Mutating a nanobody against a Corynebacterium Nudix hydrolase

The target was a Nudix hydrolase domain-containing protein from Corynebacterium.

Target sequence: MSENPTSPSSTADISEIVAIVLRDTHGRVLVIRATSTPEFVLPFGSIDTTIDPARAAQLIAHEAVRAVIDMSKLRRLATYVSSAANGAPETIHAHVYVYEEEISVAHPDKEIAELAWVDPAAPDVEIAPLLKERVFPAL

Starting nanobody (VHH), numbered sequentially along the chain: QVQLVESGGGLVQAGGSLRLSCAASGSIWSIIKMGWYRQAPGKQRELVAAIINPRRLKYADSVKGRFTLSRDNAKNTVYLQMNSLKPEDTAVYYCNVQTYSEYWGQGTQVTVSS

A model of the two together, with the target as the first chain:
């Protein structure tokens, strides 16, 4: 008996997220995954209408990996529409920011099962559609 | 990690009301969807109601007009107000939270007697 009752949706559910690109001194991008999810994603969180997206990116960096970032070095890359990671059915609207300074230390939040530093030109782990099709090509 | 605390289930006569609550705590900064699913004996688990961030509400057709999902952002809590309950609403109701992964509550029994 299937335990995944899906009502086929003729309209995509849309999730608004903010995501942040953090790089090391070798130009590798920090990506993360939760337990039981094979695809790696950028550190992300939801948009609350009371929070400016750039401020949200700063918060996400701190909450996800304890990175303290300087807001003056954040650059808005773009807003992308993409499929969600790990086979989730939602369409995501991702407001992506790039931090223009290298970081050397990342301390994953308890929700994060694995961190990886990946070369955006030759990623050696399974990456989400947003990264593969939008973000990494634009870096 | 996200922890979920559910409450509010029980036994009620048809036509009555119950209010379920689910409080999320922990790494709440990553929550993109919160809501309720239910599973009746011998049936598949089905969506009842969800808030998809920032403010999109989704309801199953079978509960529209009778159930209302709301959120107290300060407490990271969603409430399911269930009015005009029918015996067909009898099920275990599960809080569901989506972040980087998916979290489920332990479930709370709702029983509607005729």
């Amino acid at each position: 008996m299937s335990e995944n009752p899906t009502s086929p949706s003729s309209t995509a559910d849309i999730s608004e997220i903010v995501a942040i690109v953090l790089r090391d001194t070798h130009g590798r991008v920090l990506v993360i995954r939760a337990t039981s999810t094979p695809e790696f994603v950028l550190p992300f969180g939801s948009i609350d209408t009371t929070i400016d997206p750039a401020r949200a990116a700063q918060l996400i960096a701190h909450e996800a990996v304890r990175a303290v970032i300087d807001m003056s070095k954040l650059r808005r890359l773009a807003t992308y529409v993409s499929s969600a990671a790990n086979g989730a059915p939602e369409t995501i609207h991702a407001h992506v920011y790039v931090y223009e300074e290298e970081i050397s230390v990342a301390h994953p939040d308890k929700e994060i099962a694995e961190l990886a530093w990946v070369d955006p030109a030759a990623p050696d782990v399974e990456i989400a559609p947003l990264l593969k099709e939008r973000v990494f090509p634009a870096l | 990690q996200v922890q979920l605390v559910e409450s509010g289930g029980g036994l009620v006569q048809a036509g009555g009301s119950l209010r379920l609550s689910c409080a999320a705590s922990g790494s709440i900064w990553s929550i993109i969807k919160m809501g309720w699913y239910r599973q009746a004996p011998g049936k598949q688990r089905e969506l009842v109601a969800a808030i998809i961030n920032p403010r999109r509400l989704k309801y199953a057709d079978s509960v529209k007009g009778r159930f209302t999902l709301s959120r107290d952002n300060a407490k990271n809590t969603v409430y399911l107000q269930m009015n005009s309950l029918k015996p067909e609403d009898t099920a275990v109701y599960y809080c569901n939270v989506q972040t980087y992964s998916e979290y489920w509550g332990q479930g709370t029994q709702v029983t509607v007697s005729s």

Every structure and binding outcome described here was predicted by computation, not measured.

The first design, K33N, was predicted to reduce affinity for the target compared with its parent, the starting nanobody. Lys33, in the binder's CDR1, had only grazed the target's Glu90, and with asparagine there the complex could not be modelled with confidence. Lysine may have offered a useful positive charge near that acidic loop residue, which a shorter, neutral amide could not supply. The mutation was dropped.

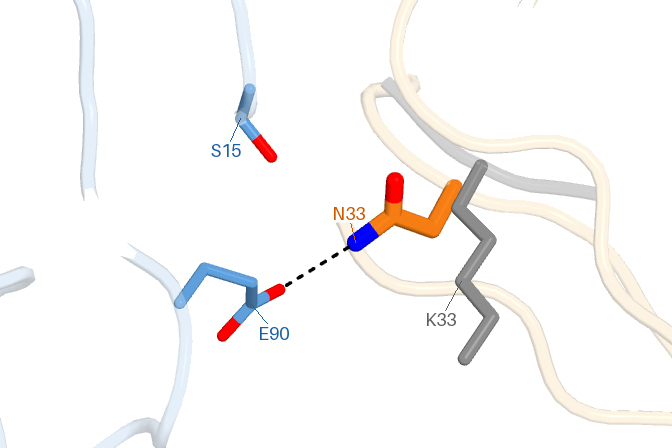
K33N near the target's Ser15 and Glu90, with the old side chain in gray, the new one in orange and target residues in blue. Dashes in these pictures mark polar contacts in a single prediction; the discussion ignores those that don't recur across predictions.

In the W29F design, binding was predicted to be about as strong as in the parent. Trp29 of CDR1 lay against the target's helical Glu63 and Ala64 and its loop residue Asp109, and phenylalanine covered the same residues. Meanwhile the binder's Tyr103 gained a hydrogen bond and packing with the target's Glu111, while its Ser30 lost a hydrogen bond to that glutamate. The indole itself seemed dispensable when another large side chain took its place. The parent was retained.

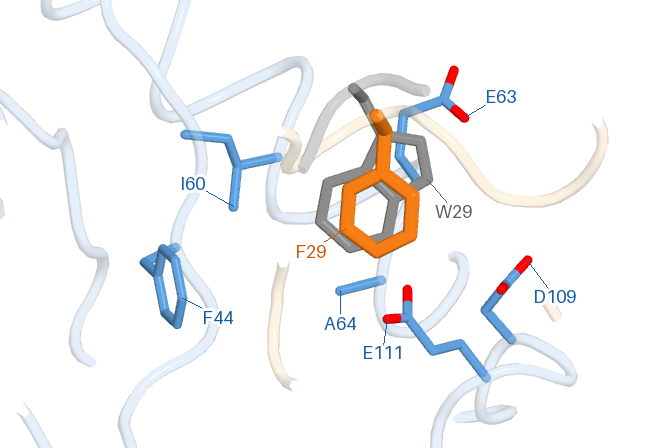
W29F with the target's Glu63, Ala64, Asp109 and neighbouring residues.

W29S gave a far worse predicted binder. The packing of Trp29 on the target's Glu63, Ala64 and Asp109 gave way to a model with no reliable binding position. Serine is probably much too small to cover that surface, and it was not carried forward.

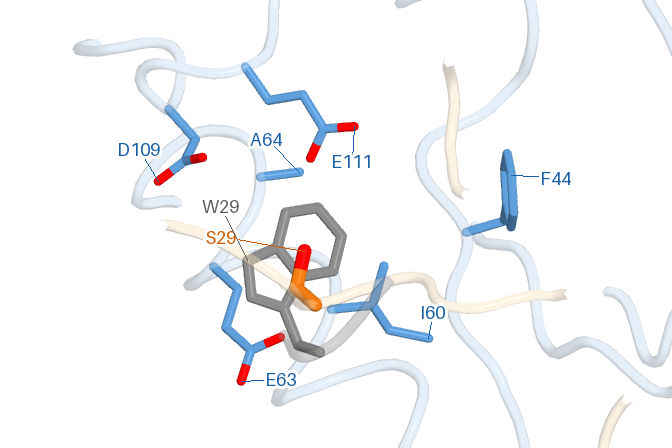
W29S with the target's Phe44, Ile60, Glu63, Ala64, Asp109 and Glu111.

For W29V, the computed affinity marked a decline from the parent. Again the nanobody could not be placed confidently once the tryptophan was gone. Valine is hydrophobic but short, which suggested that position 29 needed reach toward the target's helix and that nonpolar character alone would not do. Trp29 stayed.

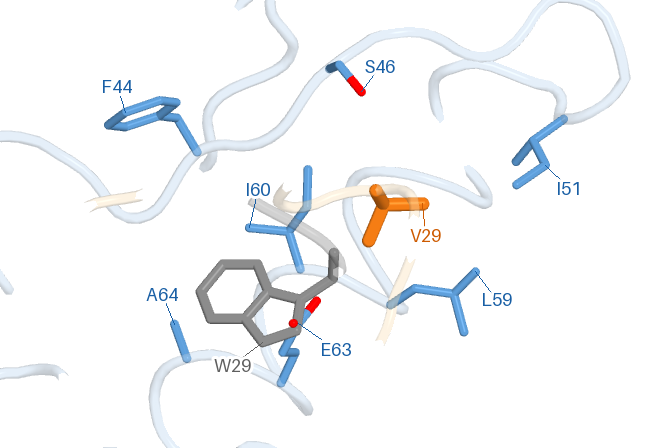
W29V near the target's Phe44, Ser46 and helix residues Leu59, Ile60, Glu63 and Ala64.

T99I was predicted to lower affinity relative to the parent. Thr99, in CDR3, had formed a hydrogen bond with the target's Glu111, whereas the isoleucine design yielded no trustworthy complex. Both side chains branch at the beta carbon, but isoleucine is larger and has no hydroxyl, so it plausibly put hydrocarbon where the carboxylate needed a polar partner. It was discarded.

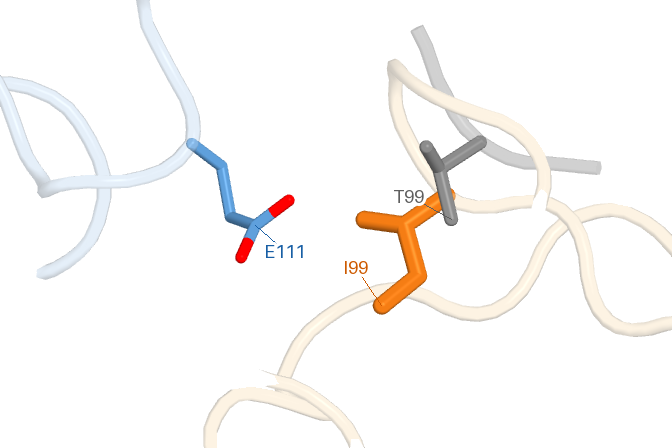
T99I beside the target's Glu111.

With I28T, the modelled association with the target was stronger than in the parent. Neither isoleucine nor threonine at this CDR1 position made steady contact with the target. The one new interaction lay in CDR2, where the binder's Arg56 formed a hydrogen bond to the backbone of the target's Thr11. An indirect effect on the loops was possible, but the local contacts did not explain the gain. This design became the parent.

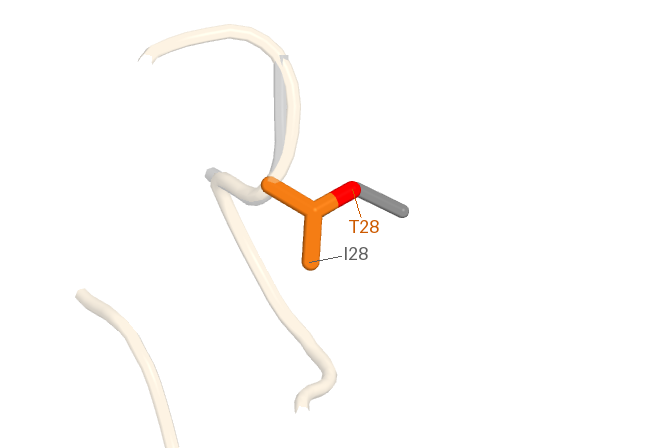
I28T, with no target residue close enough to be drawn.

S101N made a better binder in the predictions. Ser101 of CDR3 had only brushed the target's Ala34, Thr35 and Glu111, while asparagine formed hydrogen bonds to both the backbone and the side chain of Glu111. The binder's Tyr103 also gained a hydrogen bond and packing with Glu111, and its Tyr100 packed on the target's Ile112. Lost were the binder's Ser30 hydrogen bond to Glu111, its Lys33 salt bridge with Glu90 and its Ile52 packing on Ser15. With so much shifting, the gain may have reflected how CDR3 settled as a whole more than the amide's own bonds. The new parent was I28T/S101N.

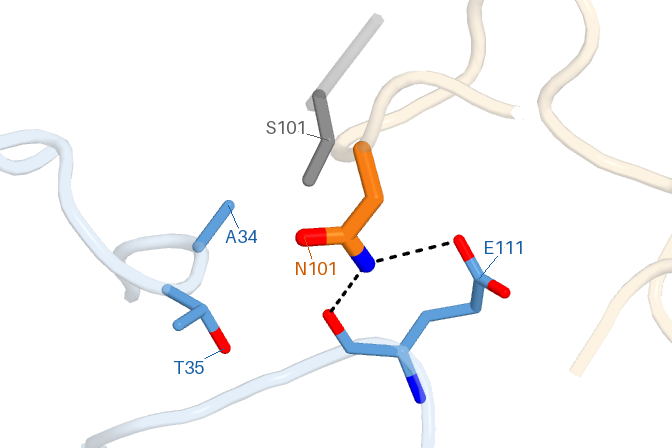
S101N with the target's Ala34, Thr35 and Glu111.

The affinity predicted for I31S fell far below that of the parent. Ile31 of CDR1 had formed a backbone hydrogen bond with Ser46, on a target strand, and serine scarcely reached that residue. The binder's Tyr100 gained packing on the target's Val41 but lost it on Ile112, while its Ser27 and Trp29 lost packing on Glu111 and Asp109, respectively. Since the missing hydrogen bond had come from the backbone, the isoleucine side chain probably helped by holding the loop in shape. Ile31 was kept.

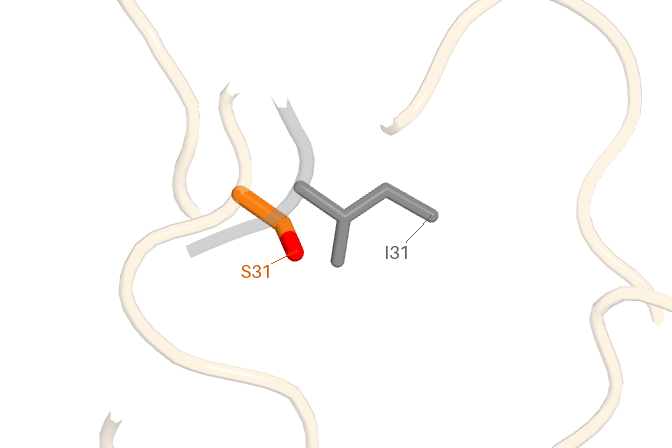
I31S, with no target residue near enough to be shown.

Y100W was predicted to reduce affinity sharply compared with the parent. Tyr100 of CDR3 packed on the target's Ile32, Phe44 and Ile112 and formed a hydrogen bond to the backbone of Phe44. Tryptophan still packed, now on the target's Ile32, Val41 and Phe44, but the hydrogen bond was gone. This site appeared to need both a ring against its hydrophobic residues and a well-placed polar group, although tryptophan's extra bulk could also have hurt. Tyrosine remained.

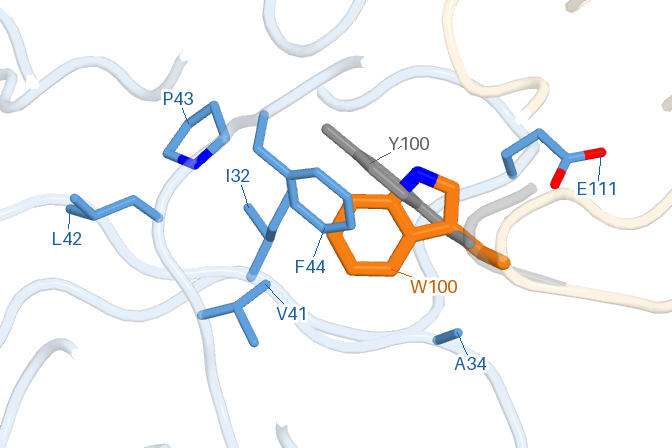
Y100W among the target's Ile32, Ala34, Val41, Leu42, Pro43, Phe44 and Glu111.

In the S27A design, the computed binding was about as strong as the parent's. Ser27 of CDR1 had rested against the target's Glu111, and alanine made only glancing contact with Glu63 and Glu111. The binder's Thr28 and Trp29 gained backbone hydrogen bonds to the target's Glu63 and Ser46, respectively. However, Trp29 lost its packing on Ala64 and Asp109, and the binder's Ile31 lost its bond to Ser46. These exchanges apparently balanced, and the parent stood.

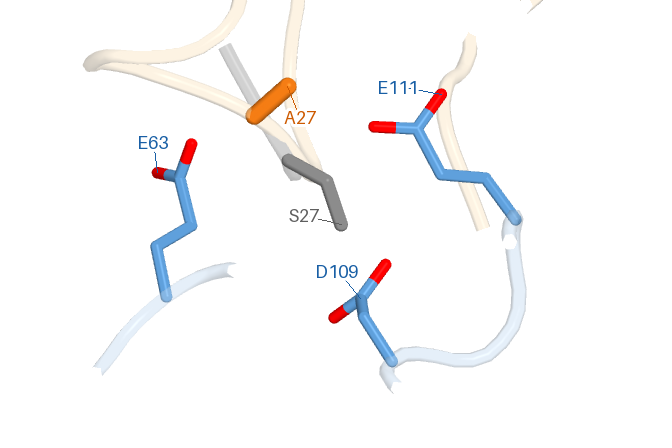
S27A with the target's Glu63, Asp109 and Glu111.

Y103T produced a worse predicted binder. Tyr103, at the end of CDR3, had both packed on the target's Glu111 and formed a hydrogen bond with it, whereas threonine kept no steady contact. Threonine also carries a hydroxyl, but presumably on too short a side chain to span the gap. The mutation was set aside.

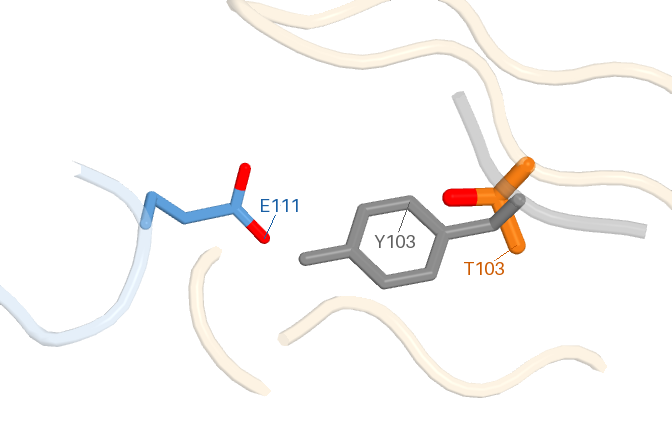
Y103T near the target's Glu111.

For Y103F, the expected affinity was a step down from the parent. Phenylalanine kept the ring of Tyr103 but lacked its hydroxyl, and the hydrogen bond and packing with the target's Glu111 dwindled to a faint contact. Together with Y103T, this suggested that the ring and hydroxyl worked as a unit, one carrying the other out to the glutamate. Tyr103 was retained.

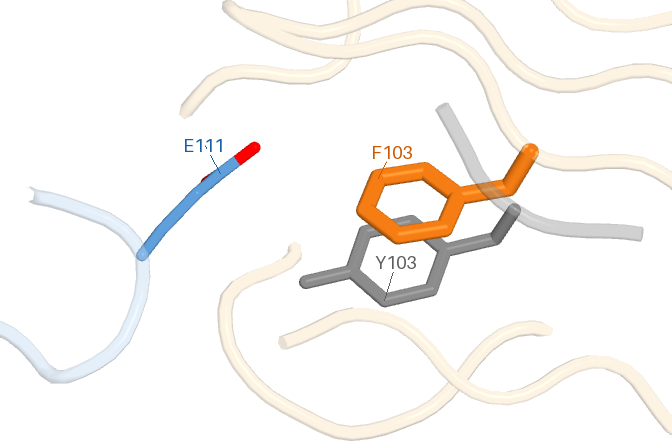
Y103F near the target's Glu111.

S27T was predicted to weaken affinity compared with the parent. Threonine kept serine's packing on the target's Glu111 and added a hydrogen bond to Asp109, and the backbone of the binder's Trp29 gained bonds to the target's Ser46. Yet the binder's Asn101 lost its hydrogen bond to the Glu111 side chain. Since alanine had been tolerated, the branched side chain may have crowded this region, though the contacts gave no clear explanation. New hydrogen bonds did not guarantee a gain, and Ser27 stayed.

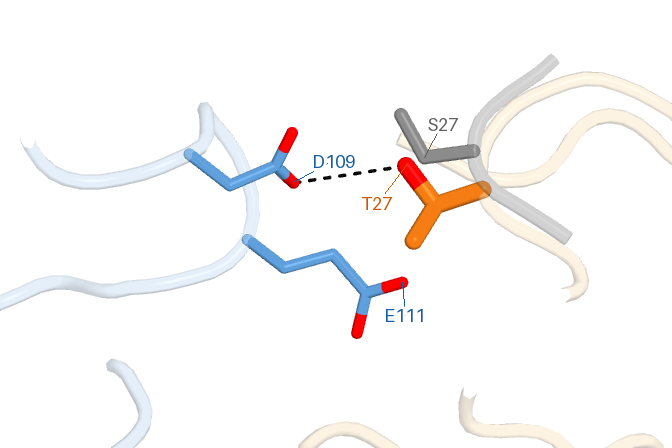
S27T with the target's Asp109 and Glu111.

With K58R, the predicted interaction was about as strong as in the parent. Lys58 of CDR2 formed a salt bridge with the target's Asp13, and arginine did the same. Either long, positively charged side chain seemed to serve this acidic loop residue, so the parent was unchanged.

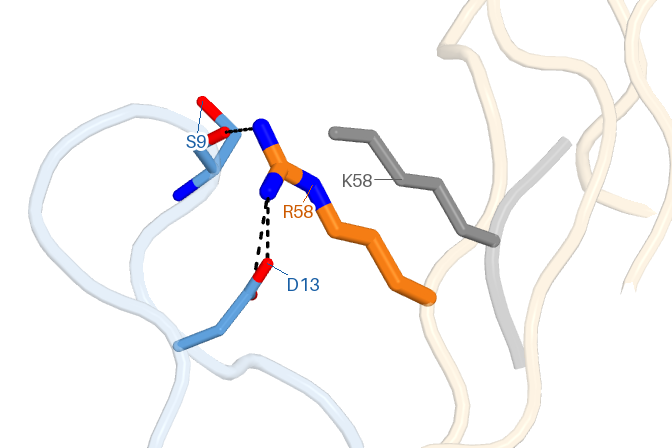
K58R with the target's Ser9 and Asp13.

I52P brought essentially no change in predicted binding. Ile52 of CDR2 had packed on the target's Asp13, while proline only skimmed Ile14 and Ser15. Elsewhere, the binder's Arg55 gained a salt bridge with the target's Glu16, its Ile32 packed on Ser46, and the backbone of its Gln1 bonded to Glu111. These contacts may have offset the lost packing. Proline was not adopted.

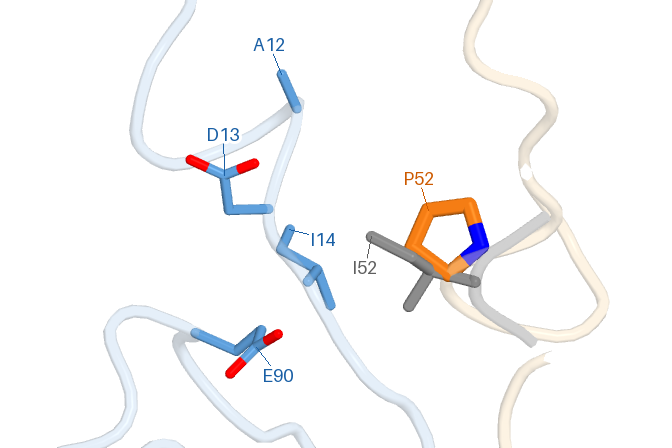
I52P with the target's Ala12, Asp13, Ile14 and Glu90.

The affinity computed for W29R was an improvement over the parent. Where tryptophan had packed on the target's Glu63, Ala64 and Asp109, arginine packed on Leu59 and Glu63, and its backbone formed hydrogen bonds with Glu63 and the backbone of Ser46. The binder's Ser27 moved its packing from Glu111 to Glu63, and the backbones of its Thr28 and Gln1 bonded to Glu63 and Asp109, respectively. Its Tyr100 and Tyr103 lost packing on Ile112 and Glu111, respectively.

Arginine thus seemed to supply the reach that serine and valine lacked, without needing an aromatic ring. Its positive charge may also have suited the acidic surroundings, although no salt bridge was seen. The parent became I28T/W29R/S101N.

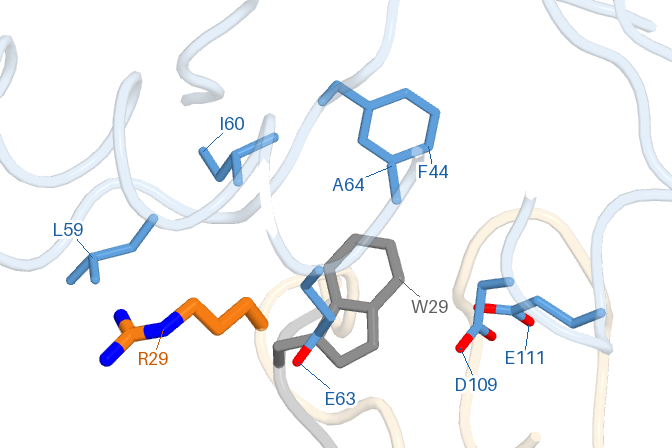
W29R with the target's Leu59, Glu63, Ala64, Asp109 and neighbouring residues.

N101G, compared with this parent, was predicted to enhance affinity for the target. Asn101 had been bonded to the backbone of the target's Glu111, whereas glycine made only slight contact with Ala34, Thr37 and Glu111. The binder's Ser30 also lost a hydrogen bond to Glu111, and its Pro54 lost packing on the target's Ile47. These losses could not account for a gain. Both asparagine and glycine readily adopt backbone angles that are less comfortable for serine, so each may have eased the CDR3 turn, with glycine the more accommodating. The mutation was kept.

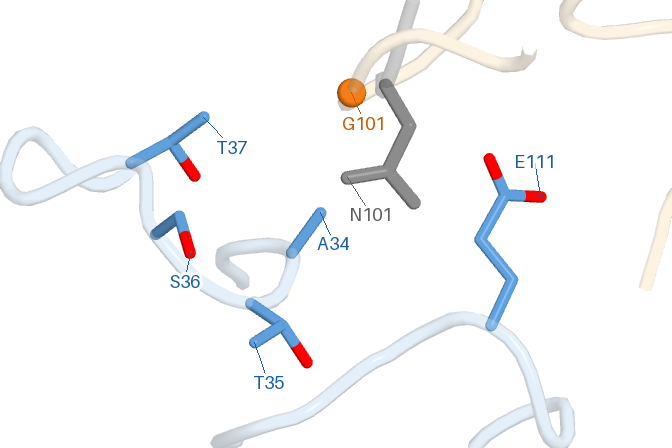
N101G with the target's Ala34, Thr35, Ser36, Thr37 and Glu111.

The best design overall differed from the start by I28T/W29R/S101G. It was predicted to bind far better than the starting nanobody, and its interface was modelled with confidence.

Final sequence: QVQLVESGGGLVQAGGSLRLSCAASGSTRSIIKMGWYRQAPGKQRELVAAIINPRRLKYADSVKGRFTLSRDNAKNTVYLQMNSLKPEDTAVYYCNVQTYGEYWGQGTQVTVSS

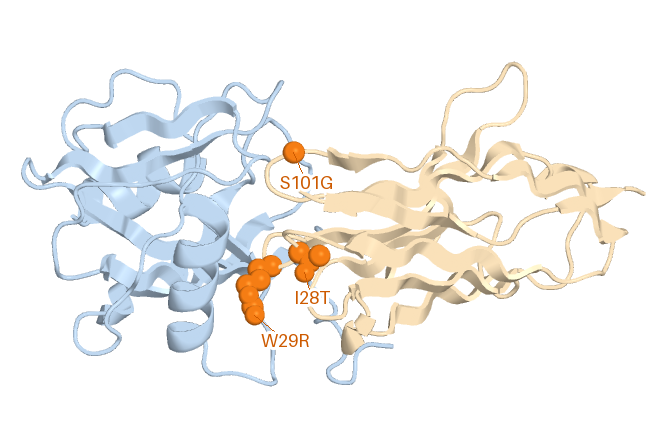
The whole final complex, with the target in pale blue, the binder in pale orange and side chains that differ from the start as orange spheres.

Taken together, the predictions favored a binder that combined focused hydrophobic packing with polar partners for the target's acidic residues. In CDR3, they favored Tyr100, whose ring lay on the target's Ile32, Val41, Pro43 and Phe44 while it bonded to the Phe44 backbone. They also favored Thr99 and Tyr103 beside the target's Glu111, which in the final model took a hydrogen bond from the threonine and packed against the tyrosine. Position 101 did best as glycine, even with little direct contact.

In CDR1, the predictions favored a long or large side chain at position 29, with arginine the best tried, lying along the target's Leu59 and Glu63 while its backbone paired with Ser46. They preferred a small, unbranched residue at 27, threonine over isoleucine at 28, and isoleucine over serine at 31. Positive charges matched other acidic sites, with the binder's Lys33 meeting the target's Glu90, and its Arg56 and Lys58 meeting Asp13. Arginine served equally at 58, and proline was tolerated at 52.

The changes to avoid, by these predictions, were above all serine at 29 or 31 and tryptophan at 100. Valine at 29, threonine at 27, asparagine at 33, isoleucine at 99, and threonine or phenylalanine at 103 were also disfavored.